User: The target is a helix-turn-helix protein from Providencia. Where does this antibody Fv sit on it?

Target: MTLGNRVKQRRKLLGYTQYVLAKQIGLTQQAINRIESDAISRPRFILELAQVLECDPEWLLKGPLVLTKD

Starting Fv: VH: QVQLQQSGPELEKPGASVKISCKASGYTFTNYNVNWVKQSHGKSLEWIGLIRTYLGRASYNQKFRGKATLTVDKSSSTAYMDLLSLTSEDSAVYFCARIRGPSTAFAYWGSGTPVTVSS VL: DIELTQSPAIMSASPGEKVTMTCSASSSVNYIHWYQQKSGTSPKRWIYDTSNLASGVPGRFSGSGSGNSYSLTISSVEAEDDATYYCQQKHVGLMTFGSGTKVEIK

This is the structural model for those sequences.
């Protein structure tokens, strides 16, 4: 599962459209679409993106194996 | 270990203001939002809002706009909530809370700060 | 605004009984979280993303549901399950909690 897939999955879980998510971060909808399609592999705003998506930034960047233990 | 240490109980008069603190330890403070929750005696939990600690941007439940103000001090890893123009309706226990992992569920909670507004 | 209605508000059960409580949403939601709170303490994350048990939660607990209707079930209650259980959701920036179900073990 890629970073773009995790961003998309999380956005949908929270009920955001790409447009609404973009507004929360100060990006364009096109930028969100490029992130979600994996055209951008290391978003420069990963911490702000994770906070708007209300998730662990390490999970967002690296996936579920980082967070298997409480 | 992740800890959210809240300031102690407050007793205030109507019309006063109070500032509640939530000091975080055991993790990188700017990596996670701090959420605030109100629990009135005999009532359910109410979400007040959150502060995005990286840039210090708050988002509020509309019910609490004008009542609560959320801020952070990154250098001390502390989140604050100011409650303004206190009334008896503001008497409650106030919690700070944080998510863990991919879930939006609050895995870590402060011990709560009781606020009593005497009439 | 999405309201979460929990039912029943209070229930009594004897050790070994199966109990089920519900959380009904006024509009369809994608998930529900459940918290356990004992008197005088902070809530504890209990079940997250509808059906995942938090670390340390006994296997007798389960969560299920979709859309507007969610439930928490205890297959065989024990004395330590005496607590209030709250459901929670967040959708488009607004988080809400249910009013709680108080479980009294006799």
């Amino acid at each position: 599962m890629t970073l773009g897939n995790r961003v998309k999955q999380r956005r949908k879980l929270l009920g955001y459209t790409q447009y609404v998510l973009a507004k929360q971060i100060g990006l364009t909808q096109q930028a969100i679409n490029r992130i979600e399609s994996d055209a951008i592999s290391r978003p420069r705003f990963i911490l702000e993106l994770a906070q708007v998506l209300e998730c662990d930034p390490e999970w967002l960047l690296k996936g579920p194996l980082v967070l298997t233990k409480d | 270990q992740v800890q959210l240490q809240q300031s102690g109980p407050e007793l205030e008069k109507p019309g006063a203001s109070v500032k509640i603190s939530c000091k975080a330890s055991g993790y990188t403070f700017t990596n996670y939002n701090v959420n605030w929750v109100k629990q009135s005696h005999g009532k359910s939990l109410e979400w007040i809002g959150l502060i995005r600690t990286y840039l210090g941007r708050a988002s509020y439940n509309q019910k609490f706009r004008g009542k609560a103000t959320l801020t952070v001090d990154k250098s001390s890893s502390t989140a604050y909530m100011d409650l303004l123009s206190l009334t008896s309706e503001d008497s409650a226990v106030y919690f700070c809370a944080r998510i863990r992992g991919p879930s939006t569920a609050f895995a870590y909670w402060g011990s709560g700060t009781p606020v009593t507004v005497s009439s | 605004d999405i309201e979460l209605t929990q039912s029943p508000a209070i229930m009594s059960a004897s050790p070994g009984e199966k109990v089920t409580m519900t959380c009904s949403a006024s509009s369809s939601v994608n998930y529900i979280h459940w918290y356990q709170q004992k008197s005088g303490t902070s809530p504890k994350r209990w079940i997250y993303d509808t059906s995942n048990l938090a670390s340390g939660v006994p296997g007798r607990f389960s969560g299920s549901g979709s859309g507007n209707s969610y439930s928490l079930t205890i297959s065989s209650v024990e004395a330590e399950d005496d607590a209030t259980y709250y459901c929670q959701q967040k959708h488009v920036g607004l988080m809400t909690f249910g009013s709680g179900t108080k479980v009294e073990i006799k």

Advisor: The heavy chain covers the stretch from L47 to W59, including Q51 and the acidic E48, E54 and D56. The light chain mainly meets K12 to Y16. Binder residues carry H: or L: and are numbered sequentially along each chain; target residues have no prefix. Every structure and outcome here is computed, and none is measured.

User: The first variant is H:N31->H + H:L55->M + L:Y31->Q + L:V92->K. The old residues touch P57, E48, L13 and L14 to Y16, respectively. What happens?

Advisor: It comes out ahead in the prediction and becomes the baseline. H:H31 adds L47, while H:M55 adds V52 and a backbone hydrogen bond to Q51. L:Q31 loses steady contact, and L:K92 bonds to the L13 backbone. Broader hydrophobic coverage may help, though no swap is isolated.

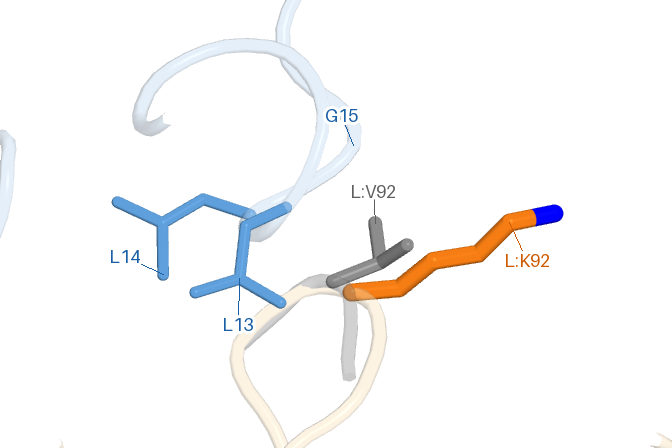
L:V92->K beside L13, L14 and G15, with the old binder overlaid on the new pose, the old side chain gray, the new orange and target residues blue. Here and below, any dashes link polar atoms that lie close in one sampled model; the text counts only contacts that most of the models share.

User: What about H:G101->K + L:N30->K? The glycine's backbone bonds to D56, and the asparagine grazes L13.

Advisor: Predicted affinity decreases. H:K101 contacts E54 and C55, and L:K30 stays marginal, but H:H31 loses L47 and P57, and H:Y32 its bond to D56. Accommodating a long side chain may displace these neighbors.

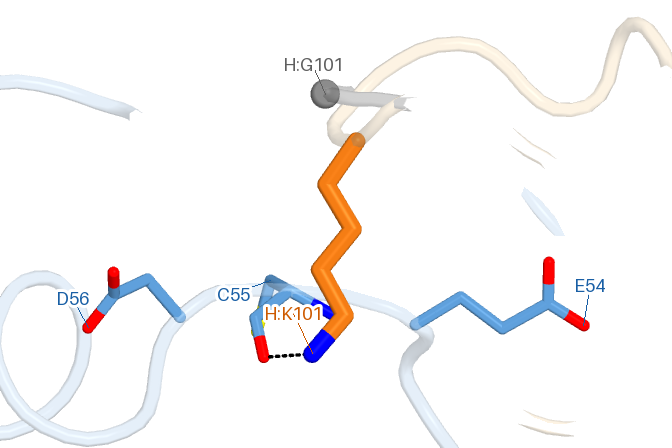
H:G101->K near E54, C55 and D56, with the old binder overlaid on the new pose.

User: And H:Y54->R + H:R100->L? The tyrosine lies against L47, E48 and Q51, the arginine against D70.

Advisor: The prediction is about level, so the baseline stays. H:R54 forms a salt bridge with E48 and H:L100 still meets D70, but H:H31 loses P57 and H:M55 its bond to Q51. Gains and losses may cancel.

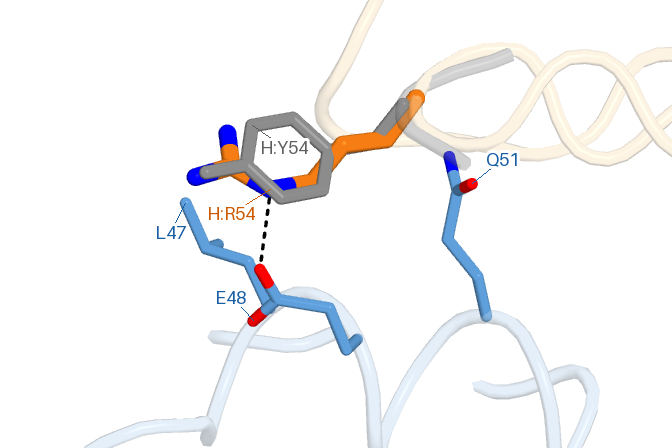
H:Y54->R with L47, E48 and Q51.

User: H:Y54->N + H:R57->K replaces that same tyrosine, plus an arginine bonded to the Q24 backbone. How does it fare?

Advisor: Predicted affinity increases, and both swaps carry forward. H:N54 keeps L47 and its backbone bond to Q51 while hydrogen-bonding to E48. H:K57 only brushes Q24, whose backbone now bonds to H:R52. A compact hydrogen-bond donor plausibly suits the spot beside E48, though either swap could be responsible.

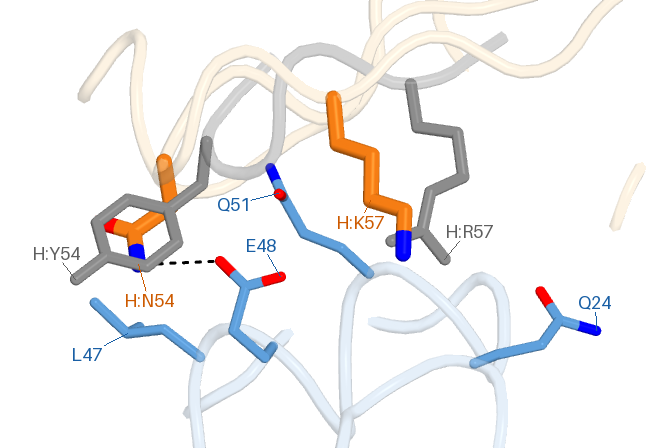
H:Y54->N + H:R57->K with Q24, L47, E48 and Q51.

User: H:I99 rests on E54, and L:N30 now bonds to the L13 backbone. What does H:I99->M + L:N30->I do?

Advisor: It falls far behind in the prediction. H:M99 still meets E54, but L:I30 has no amide to make the bond, and H:N54 loses L47 and its bond to E48. The missing polar contacts probably contribute.

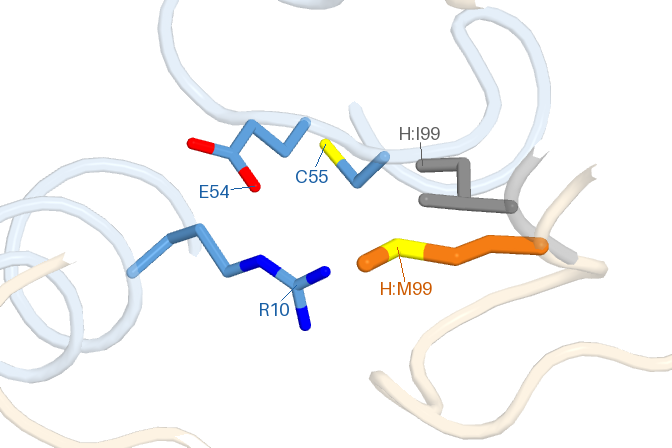
H:I99->M among R10, E54 and C55.

User: How about H:R100->Y + H:G101->D? The arginine forms a salt bridge with D70, and the glycine lightly touches E54 to D56.

Advisor: Predicted affinity decreases sharply. H:Y100 gives up the bridge and merely skims T68. H:D101 bonds to the D56 backbone but brings two negative charges together. Making this loop more negative likely suits the acidic patch poorly.

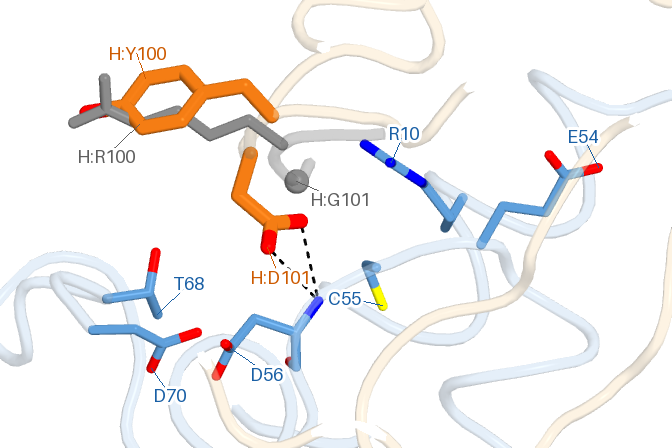
H:R100->Y + H:G101->D with E54, C55, D56, T68 and D70.

User: And H:G26->D + H:N33->L? The glycine has no stable contact, while the asparagine bonds to the Q51 backbone.

Advisor: This variant trails by a wide margin in the prediction. H:D26 stays off the target. H:L33 touches Q51 and E54, but its side chain cannot hydrogen-bond, and H:Y32 also loses its bond to Q51. Nonpolar contact seems a poor substitute here.

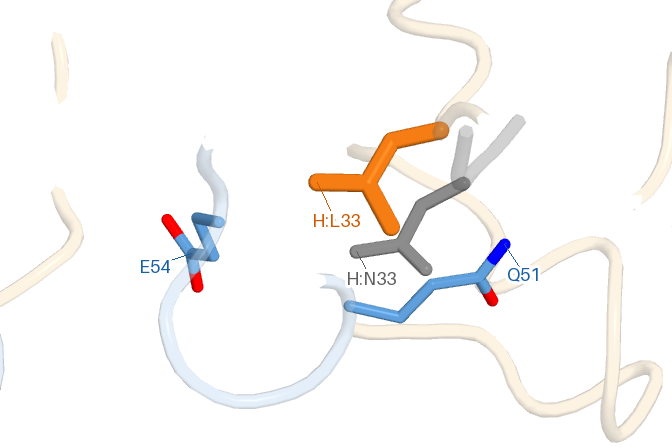
H:N33->L beside Q51 and E54.

User: What comes of H:H31->L + H:Y108->S? The histidine spans L47 and P57, and the tyrosine hardly reaches D70.

Advisor: There is a large decrease in predicted affinity. H:L31 keeps only P57, and H:S108 remains peripheral. H:N54 also leaves L47, and H:R100 no longer rests against D70. Uncovering L47 may matter, as may lost support from the tyrosine.

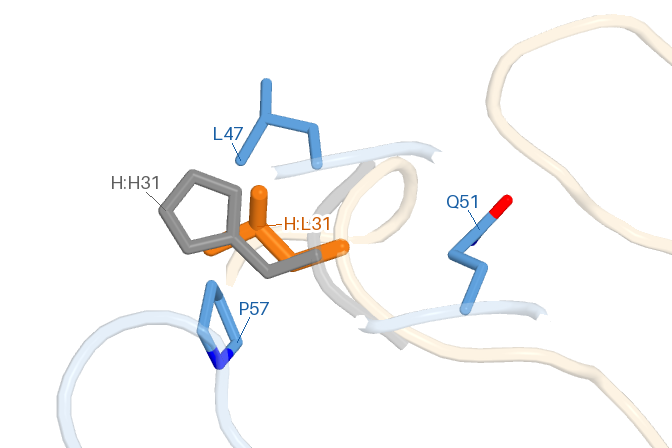
H:H31->L with L47, Q51 and P57.

User: Consider H:Y27->W + H:H31->F + H:T53->I + H:Y108->K. H:Y27 has no lasting contact, H:T53 bonds to Q51 through backbone and side chain, and the others sit as just described.

Advisor: The prediction puts it far behind. H:F31 retains L47 and P57, and H:W27 and H:K108 add nothing, but H:I53 loses its bonds to Q51. Removing the threonine hydroxyl is a plausible cause, though not an isolated one.

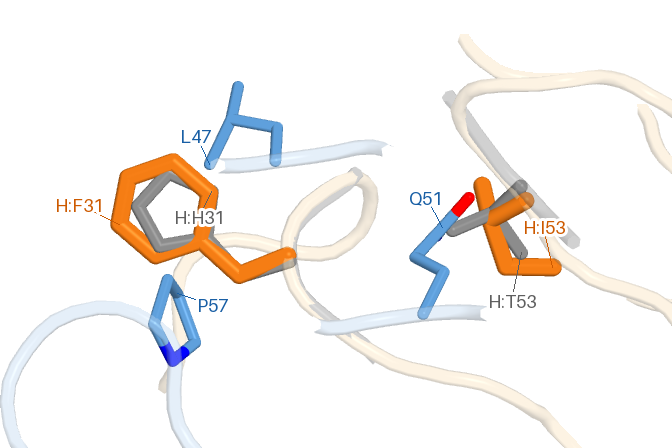
H:H31->F + H:T53->I around L47, Q51 and P57.

User: What about H:G26->Y + H:N54->P? The glycine is off the interface, and the asparagine engages L47, E48 and Q51.

Advisor: Predicted affinity decreases. H:Y26 finds no partner, H:P54 simply leans on Q51, and H:M55 loses E48. Proline has neither a backbone NH nor a side-chain donor, which probably explains the lost hydrogen bonds.

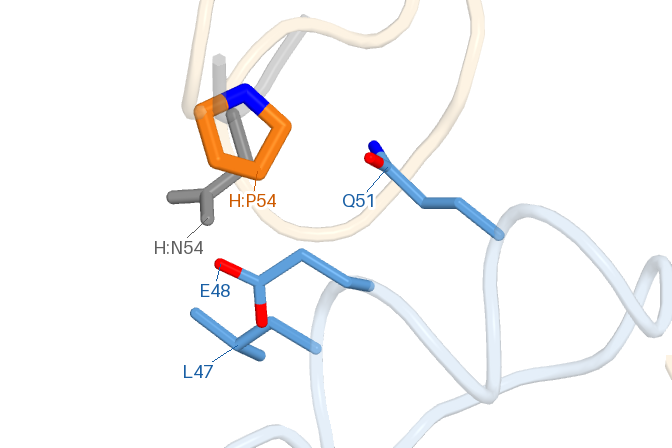
H:N54->P beside L47, E48 and Q51.

User: And H:F106->L + L:Q31->E? The phenylalanine makes no stable contact, and the glutamine now lies against L13.

Advisor: This pair comes out ahead in the prediction and joins the baseline. H:L106 stays off the target and L:E31 still meets L13, so their own contacts do not explain it. H:S103 gains a backbone-to-backbone bond with E54, perhaps because CDR-H3 settles differently.

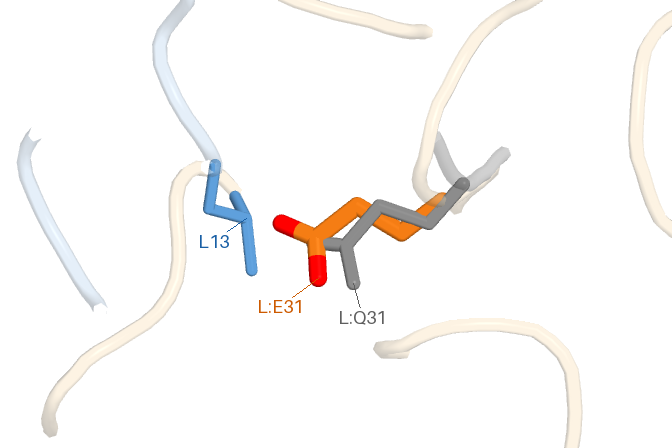
L:Q31->E next to L13.

User: How does H:H31->N + H:Y32->K + L:K90->H + L:H91->N do? H:H31 covers L47 and P57, H:Y32 bonds to Q51 and D56, L:K90 pairs with E54, and L:H91 grazes L14 and G15.

Advisor: Predicted affinity decreases steeply. H:K32 forms salt bridges with D56 and D70 but drops Q51, while L:H90 trades the E54 bridge for contact with L14. H:N31 keeps only P57, and L:N91 changes little. The new charge pairs apparently cannot offset the losses.

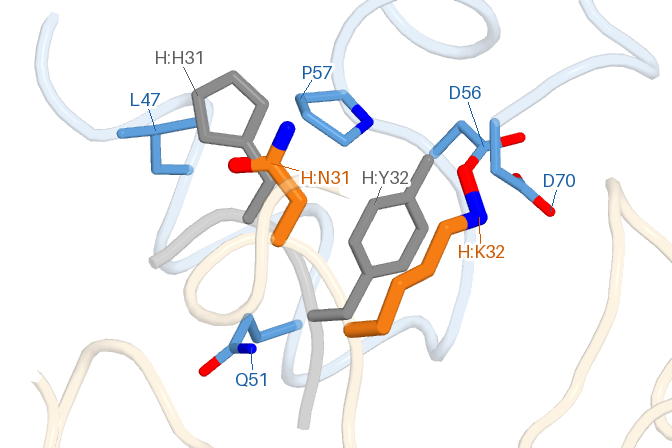
H:H31->N + H:Y32->K with L47, Q51, D56, P57 and D70.

User: What of H:N33->Y + H:T53->V + H:R100->K + H:S103->N? The first two bond to Q51, the arginine to D70 and the serine to E54.

Advisor: It lands far behind in the prediction. H:K100 preserves the salt bridge, but H:Y33 shifts to E54, H:V53 keeps only its backbone bond, and H:N103 loses the E54 bond. A thinner network around Q51 is again a likely factor.

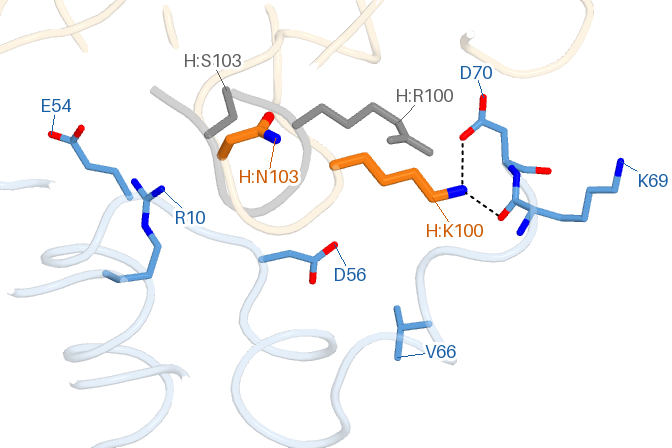
H:R100->K + H:S103->N near R10, E54, D56 and D70.

User: And H:R52->T + H:I99->L + H:P102->M + H:S103->T? The arginine engages Q24, Q51 and V52, the isoleucine E54 and C55, the proline R10 and W59, and the serine E54.

Advisor: Predicted affinity decreases greatly. H:T52 reaches only Q51, and H:T103 loses the backbone bond. H:L99 and H:M102 keep most of the old contacts, so the other swaps seem likelier causes, although losing proline could also loosen the loop.

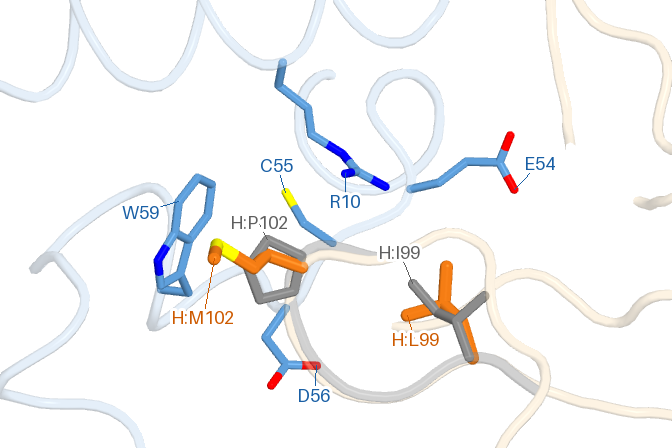
H:I99->L + H:P102->M with R10, E54, C55 and W59.

User: H:R52->K + H:T104->P changes that arginine again, plus a threonine resting on E54. What is the result?

Advisor: In the prediction it comes out far behind. H:K52 holds Q51 and V52 but misses the Q24 backbone, and H:P104 scarcely meets E54. Positive charge alone may not replace arginine's reach, or proline may distort the loop.

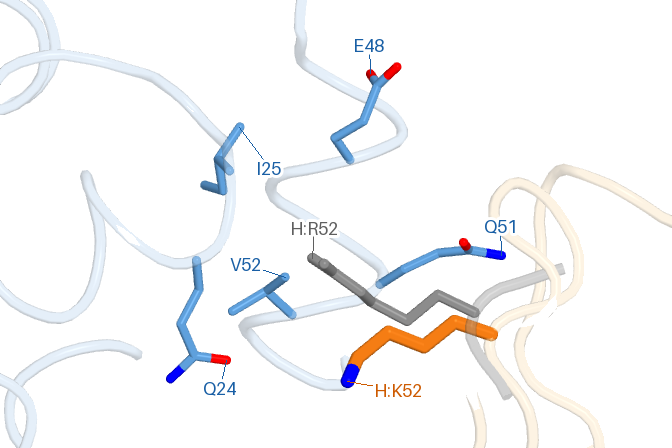
H:R52->K among Q24, E48, Q51 and V52.

User: Which design is best overall?

Advisor: The one carrying H:N31->H + H:Y54->N + H:L55->M + H:R57->K + H:F106->L + L:Y31->E + L:V92->K. It comes out far ahead of the start in the prediction, with a confidently modelled interface.

Final Fv: VH: QVQLQQSGPELEKPGASVKISCKASGYTFTHYNVNWVKQSHGKSLEWIGLIRTNMGKASYNQKFRGKATLTVDKSSSTAYMDLLSLTSEDSAVYFCARIRGPSTALAYWGSGTPVTVSS VL: DIELTQSPAIMSASPGEKVTMTCSASSSVNEIHWYQQKSGTSPKRWIYDTSNLASGVPGRFSGSGSGNSYSLTISSVEAEDDATYYCQQKHKGLMTFGSGTKVEIK

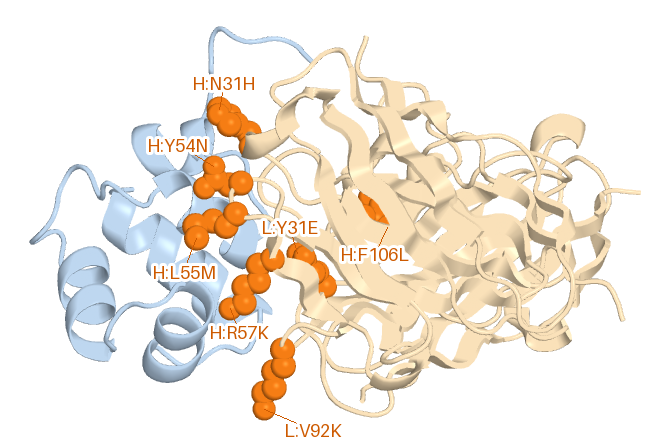
The whole final complex, with the target pale blue, the binder pale orange and side chains that differ from the start as orange spheres.

User: What does this target want from a binder?

Advisor: The predictions favor a hydrogen-bond network around Q51, built from the small polar side chains of H:N33 and H:T53 and nearby backbone. Around it, they favor H:H31 across L47 and P57, a compact donor at H:N54 for E48, H:Y32 for D56, and the long H:R52 for Q24. Positive charges at L:K90 and H:R100 meet E54 and D70, although one variant tolerates leucine at the latter. H:P102 covers R10 and W59, while L:N30 and L:K92 hold the backbone of L13 and L14.

Variants fare worse in the predictions when they put hydrophobic residues in place of Q51's polar partners, replace H:G101 with a charged residue, or introduce proline at H:N54 or H:T104. Because the swaps come in groups, each single-position preference remains an inference.